The target is a BolA family transcriptional regulator from a Planctomycetota bacterium, or possibly one domain of it. Its binding site centers on a helical surface of mixed hydrophobic and charged residues, bordered by loops and strands.

Target sequence: MENQDIAKIITDAISGASCEVTDLTGTADHWGVKVVWSGFAELPLIQQHKKVMEAVRPYMTDGTNEIHAVQISTFSEND

The binder is an antibody Fv, numbered sequentially along each chain.

Starting design: VH: QVQLQQSGPEDVKPGASVKISCKASGYSISFFGYFWNWVKQSPGKGLEWLAHIYDDDYINYNPSLKSRATLTVDKSSSTVYLELRSLTSEDSSVYYCAREAQYPPDETIAYWGQGTTVTVSS VL: DIVMTQTPSSLPVSLGDQASISCRSSQSLVDIDGNTYLEWYLQKPGQSPKLLIYKASNRASGVPDRFSGSGSGTDFTLKISRVEAEDLGIYYCFQDYSVPLTFGAGTKLELK

Folding the sequences together gives this model.
Amino acid sequence: MENQDIAKIITDAISGASCEVTDLTGTADHWGVKVVWSGFAELPLIQQHKKVMEAVRPYMTDGTNEIHAVQISTFSEND
Amino acid sequence: QVQLQQSGPEDVKPGASVKISCKASGYSISFFGYFWNWVKQSPGKGLEWLAHIYDDDYINYNPSLKSRATLTVDKSSSTVYLELRSLTSEDSSVYYCAREAQYPPDETIAYWGQGTTVTVSS
Amino acid sequence: DIVMTQTPSSLPVSLGDQASISCRSSQSLVDIDGNTYLEWYLQKPGQSPKLLIYKASNRASGVPDRFSGSGSGTDFTLKISRVEAEDLGIYYCFQDYSVPLTFGAGTKLELK
């Protein structure tokens, strides 16, 4: 998978979100994601993370196994 | 299916520490993007959520633990640990580990260990 | 902290009765997508808790259809249409919406 594939998965699942993706290890299976979405302002931090994880879960070990690890950061607005 | 196996019972003195293990088996767990939870049940009482951990050290603790607990994970063995320090008789309980389900339902506590009894007595 | 209040604390029944258990949360458990983060667990004597209902109304795999969950927002109900002996034990509601995660105090379903 490529950076843009990861970002598309997340932005397709969270309408109106933007996503920055980093290949943390250079192996295209361990990703850092920064997700910005105004709707996060209405959610506790745990639900913000769960919403992102729900989007990627089908591609992790229990699904296609294309994503091995994800580090998630969530924001309600751009810094 | 995921099965959770916890370490055996502990009999300790007040002021001691314990470290309880919870080992997952069944599927490969090379990814740890699931919440692993610890839940306490005192004799004849209800359930109390203690803490959870994501695979990458994203950890939340119930404030009731007053910083006496540490969760750690050994990814190579799919094992989560709960360490409790400065034990008192009020810590005498059964401690359960529990993990989120993989497919519907997602993000629900669906796999439970058998429980670990901790007895703190003077 | 979100307080989960269950009623009744004890529910005596005869086999074949309908049973109804109430759970109220001190805050809404609904997210922006309309998902409700309320779960029901059954703990039978000598066993670990087992998930019955997630997202307020969905039965977990293998749970008989005599169990149904309903409610939204802050008021939730678990119903058992025809109580069987295997249904006896302690029922807990649980919120998975905000840390610290919290259980209700439990409702003991027991024979009269």

All structures and outcomes here come from computation, and no affinity has been measured.

## Light-chain D96Y

Light-chain Asp96 forms a salt bridge with the target's Lys50 and a backbone hydrogen bond to Gln47. Tyrosine here brings a predicted loss. The variant cannot be placed reliably on the target, so the cause is uncertain, though a bulky neutral ring may fit poorly where a small acid sat.

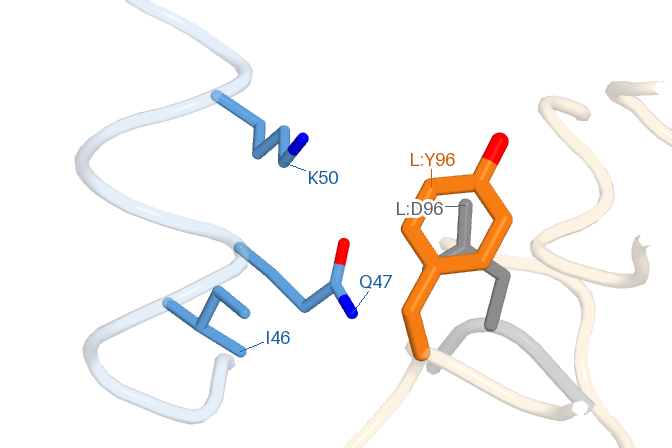
Light-chain D96Y near Ile46, Gln47 and Lys50, with the old side chain gray, the new one orange and target residues blue. Here and below, any dashes link polar atoms that lie close in one sampled model; the text goes by what most predictions agree on, which may be fewer bonds.

## Heavy-chain F31I/D56G

Neither heavy-chain Phe31 nor Asp56 touches the target consistently. The paired change is predicted to be harmless but is not kept. The replacements make no steady contact either, which probably explains the tolerance.

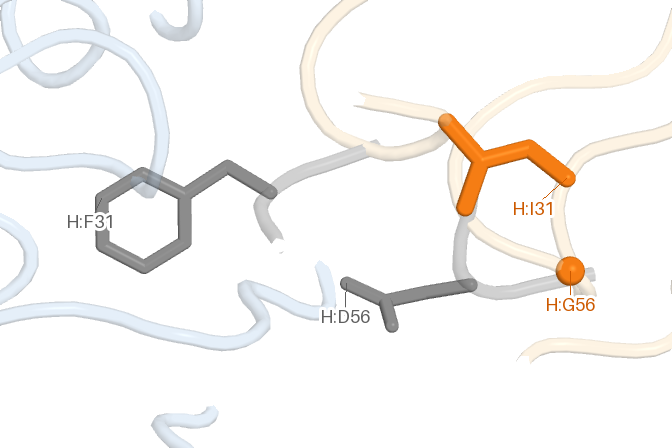
Heavy-chain F31I/D56G, with the old binder overlaid on the new pose and no target residue near enough to draw.

## Heavy-chain E107D

Heavy-chain Glu107, in CDR-H3, has no lasting target contact. Shortening it to aspartate gives a predicted gain, and the variant becomes the best design so far. Asp107 rests against the target's Lys50, suggesting that the shorter acid fits better beside this basic patch.

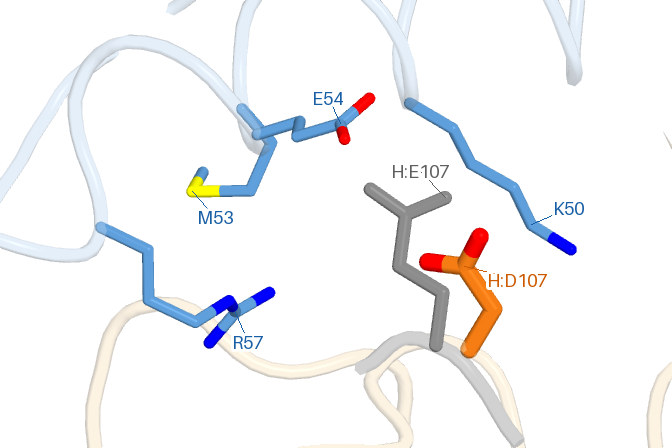
Heavy-chain E107D with target Lys50, Met53, Glu54 and Arg57.

## Light-chain S98G

Light-chain Ser98 lies against the target's Pro44. The glycine variant is a poorer predicted binder than the best design so far. The contact disappears and the binding orientation shifts, perhaps because glycine both removes a side chain and loosens CDR-L3.

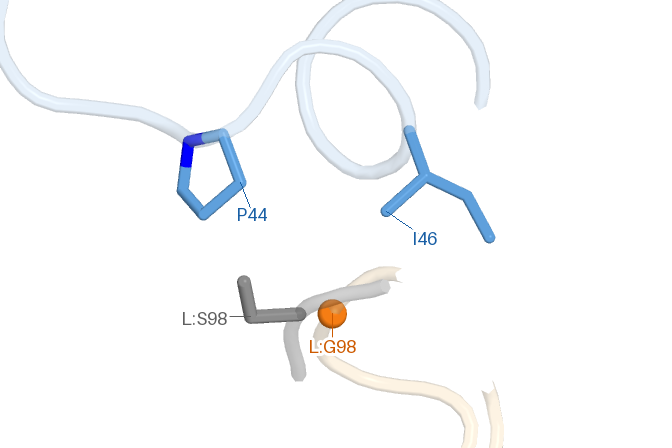
Light-chain S98G with target Pro44 and Ile46.

## Heavy-chain Y58D

Heavy-chain Tyr58, in CDR-H2, covers the target's Leu45 and His49. Aspartate is predicted to be harmful, and no dependable complex emerges. A short, charged side chain is probably a poor substitute for a ring on this largely nonpolar patch.

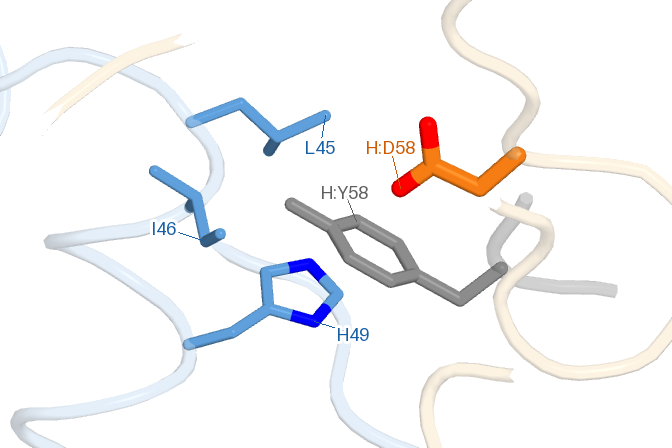
Heavy-chain Y58D with target Leu45, Ile46 and His49.

## Light-chain D31N

Light-chain Asp31 only grazes the target's Leu43. Exchanging its acid for an amide causes a large predicted loss and leaves the binding mode uncertain. So faint a contact does not explain the result; the carboxylate may help shape CDR-L1.

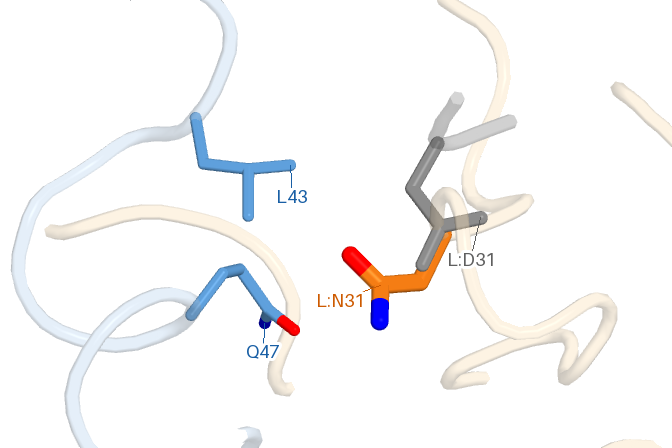
Light-chain D31N with target Leu43 and Gln47.

## Heavy-chain S30I

Heavy-chain Ser30 sits against the target's Thr61. With isoleucine, the design is a poorer predicted binder. The Thr61 contact survives and heavy-chain Asp57 gains a hydrogen bond to target Gln71, but heavy-chain Gln102 stops packing against target Asp62. The branched side chain may disturb the fit along this polar loop.

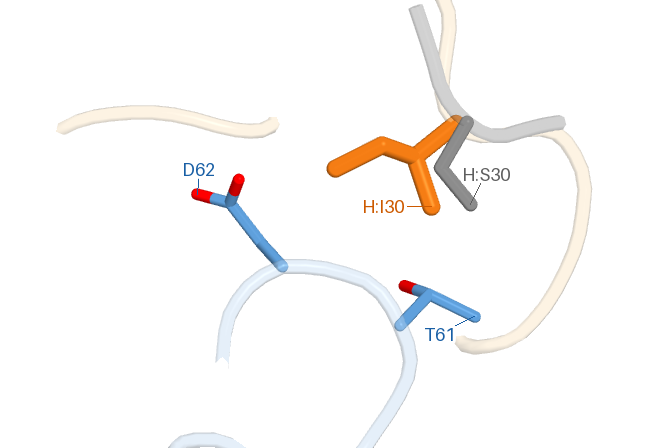
Heavy-chain S30I with target Thr61 and Asp62, the old binder overlaid on the new pose.

## Light-chain Y97S

Light-chain Tyr97 packs against the target's Pro44 and Gln47 and makes a backbone hydrogen bond to the latter. Serine produces a large predicted loss, with no trustworthy placement of the antibody. It could in principle keep the backbone bond, so the missing ring is the likelier cause.

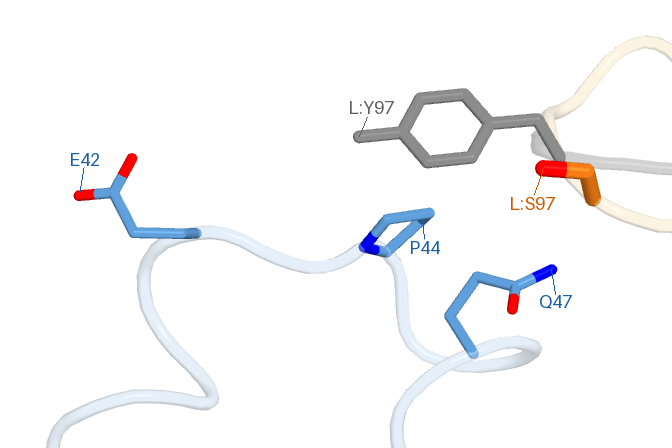
Light-chain Y97S with target Glu42, Pro44 and Gln47.

## Heavy-chain D57E

Heavy-chain Asp57 just brushes the target's Gln71. Lengthening it to glutamate is predicted to be harmful. Glu57 makes fuller contact with Gln71, so the contacts offer no clear reason for the decline.

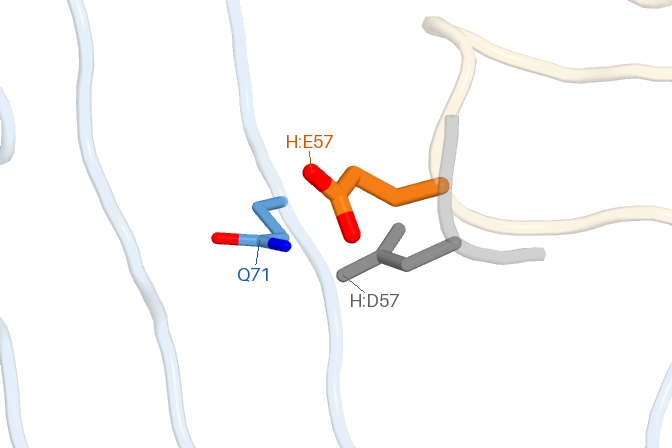
Heavy-chain D57E with target Gln71.

## Heavy-chain Y34F/Y58F

Heavy-chain Tyr34 leans on the target's Arg57 and hydrogen-bonds to Asp62, while heavy-chain Tyr58 covers Leu45 and His49. Removing both hydroxyls leaves predicted binding about level, and the tyrosines stay. The Asp62 bond goes, but both phenylalanines keep their packing. Taken with Y58D, this suggests that the ring is what counts at position 58.

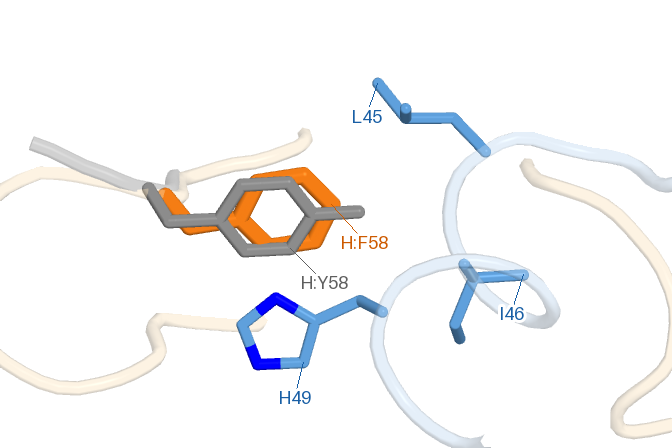
Heavy-chain Y58F with target Leu45, Ile46 and His49.

## Heavy-chain D106E

Heavy-chain Asp106 has only a glancing contact with the target's Arg57. Glutamate is predicted to be neutral and is not adopted. It keeps the charge and the marginal contact, so the target probably encounters little difference.

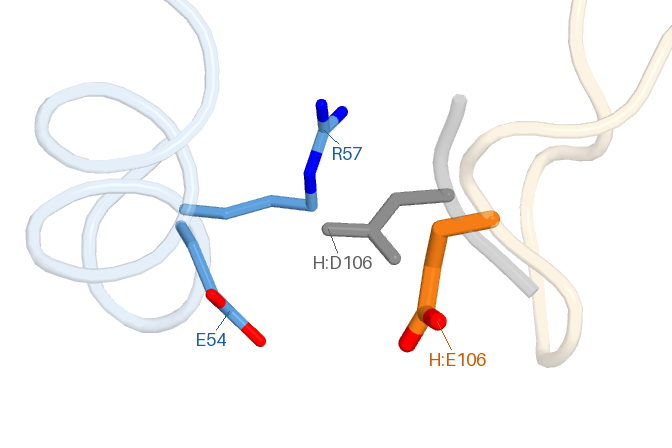
Heavy-chain D106E with target Glu54 and Arg57.

## Heavy-chain G33Q

Heavy-chain Gly33, in CDR-H1, hydrogen-bonds through its backbone to the target's Arg57. Glutamine brings a predicted gain and is carried forward alongside E107D. It preserves that bond, adds one to the backbone of target His68 and packs against Ala69. Neighboring heavy-chain Phe32 now lies against target Val70 and Gln71, with a backbone-to-backbone hydrogen bond to Val70. The new side chain appears to fill unused space and help seat the loop against the target's strand.

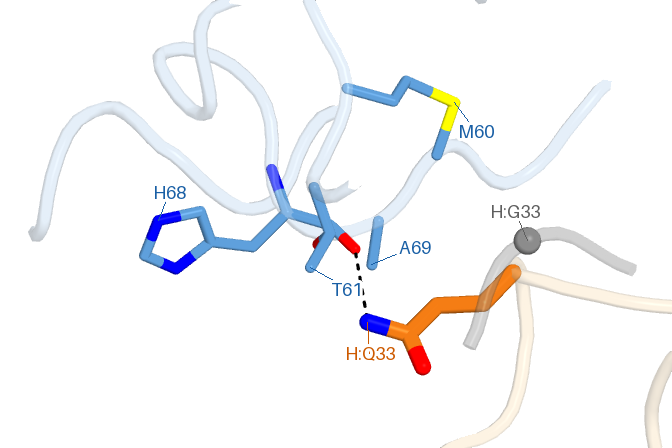
Heavy-chain G33Q with target Met60, Thr61, His68 and Ala69.

## Heavy-chain Y54P

Heavy-chain Tyr54 packs against the target's His49 and Met53 and hydrogen-bonds to the Val70 backbone. Proline makes a poorer predicted binder. It retains only the His49 contact, and the antibody shifts. Heavy-chain Gln33 gains packing on target Met60, and Phe35 on Ile46 and Lys50, but Phe32 loses its hold on the strand. Tyrosine's reach from helix to strand probably steadies this region, and proline may also distort CDR-H2.

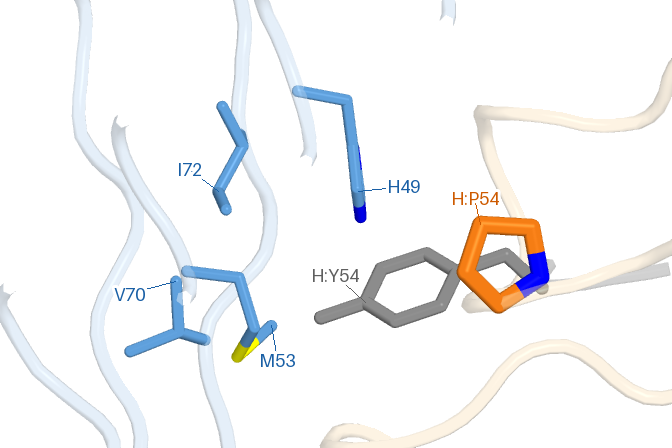
Heavy-chain Y54P with target His49, Met53, Val70 and Ile72.

## Light-chain V99L

Light-chain Val99 meets the target's Ile46. Leucine is predicted to be harmless, with no benefit, so valine remains. Leu99 keeps the contact, although light-chain Ile32 loses touch with target Trp37. Either aliphatic side chain seems adequate here.

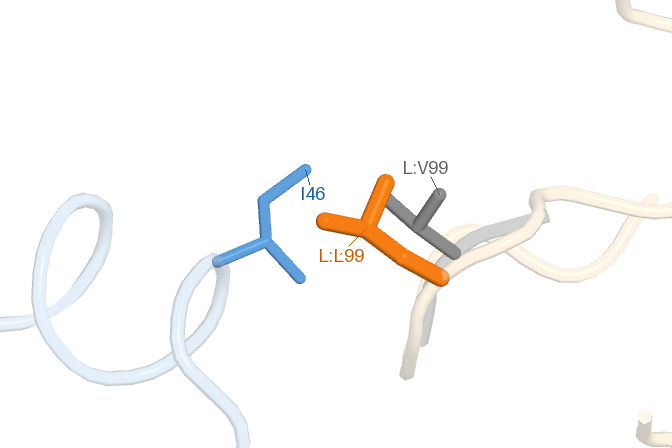
Light-chain V99L with target Ile46.

## Heavy-chain Q102W

Heavy-chain Gln102 rests on the target's Asp62. The tryptophan variant is a better predicted binder and becomes the best design so far. Trp102 spans Arg57, Pro58 and Asp62, taking over the first two from heavy-chain Tyr103. Heavy-chain Gln33 trades target Ala69 for packing against Met60 and a hydrogen bond to Thr61. The broad indole plausibly suits the flat surfaces of arginine and proline.

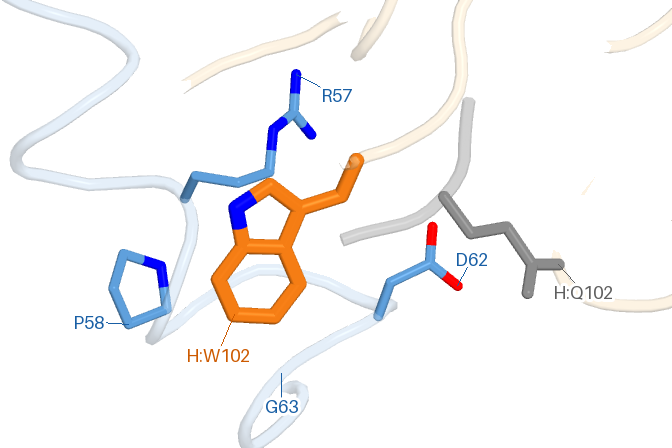
Heavy-chain Q102W with target Arg57, Pro58, Asp62 and Gly63.

## Heavy-chain T108V/light-chain D33F

Heavy-chain Thr108 makes no steady target contact. Light-chain Asp33 forms a salt bridge with the target's Lys51 but also lies near the like-charged Glu54. Together, the mutations are predicted to be helpful, and both are kept.

Val108 remains without a steady contact, while Phe33 packs against target Trp37 and Lys51. Heavy-chain Phe35 gains packing on target Lys50 and light-chain Ile32 on Glu42, while light-chain Asp96 loses its Lys50 salt bridge. Aromatic packing and relief of repulsion may outweigh the lost ion pairs, but neither mutation is tested alone, so the credit cannot be assigned.

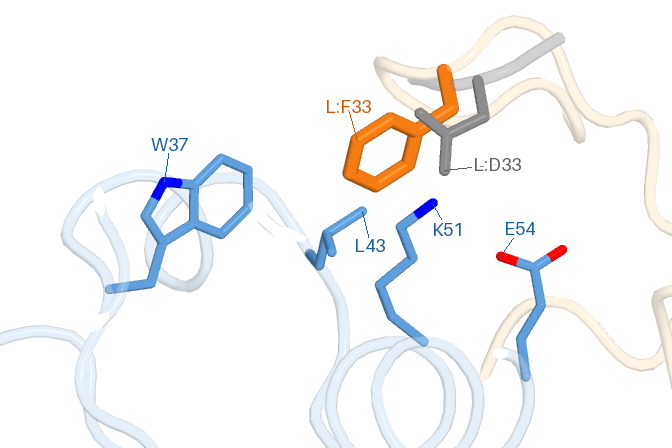
Light-chain D33F with target Trp37, Leu43, Lys51 and Glu54.

## What the predictions favor

The best design overall carries heavy-chain G33Q/Q102W/E107D/T108V and light-chain D33F. It shows a large predicted gain over the start, with a confidently modelled interface.

Final design: VH: QVQLQQSGPEDVKPGASVKISCKASGYSISFFQYFWNWVKQSPGKGLEWLAHIYDDDYINYNPSLKSRATLTVDKSSSTVYLELRSLTSEDSSVYYCAREAWYPPDDVIAYWGQGTTVTVSS VL: DIVMTQTPSSLPVSLGDQASISCRSSQSLVDIFGNTYLEWYLQKPGQSPKLLIYKASNRASGVPDRFSGSGSGTDFTLKISRVEAEDLGIYYCFQDYSVPLTFGAGTKLELK

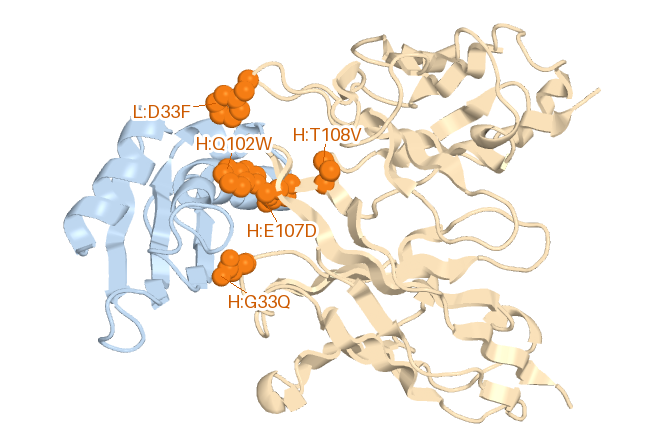
The final complex, with the target pale blue, the binder pale orange and the mutated side chains as orange spheres.

The predictions favor aromatic rings along the target's helical surface: light-chain Tyr97 on Pro44 and Gln47, tyrosine or phenylalanine at heavy-chain 58 on Leu45 and His49, heavy-chain Tyr54 on His49 and Met53, and heavy-chain Trp102 on Arg57 and Pro58. Light-chain Phe33 beside target Trp37 fits this pattern, though it is tested only in a pair.

Polar residues complete the modelled interface. Heavy-chain Gln33 bonds to the target's Thr61 and His68, while heavy-chain Glu100 and Asp107 form salt bridges with Lys50 and Arg57, respectively. Target Ile46 accepts either valine or leucine at light-chain 99.

The predictions argue against replacing the contacting rings with small residues, adding bulk at heavy-chain 30 or light-chain 96, and putting glycine at light-chain 98. They also favor keeping light-chain Asp31 and heavy-chain Asp57, where even conservative mutations bring a predicted loss despite little direct contact with the target.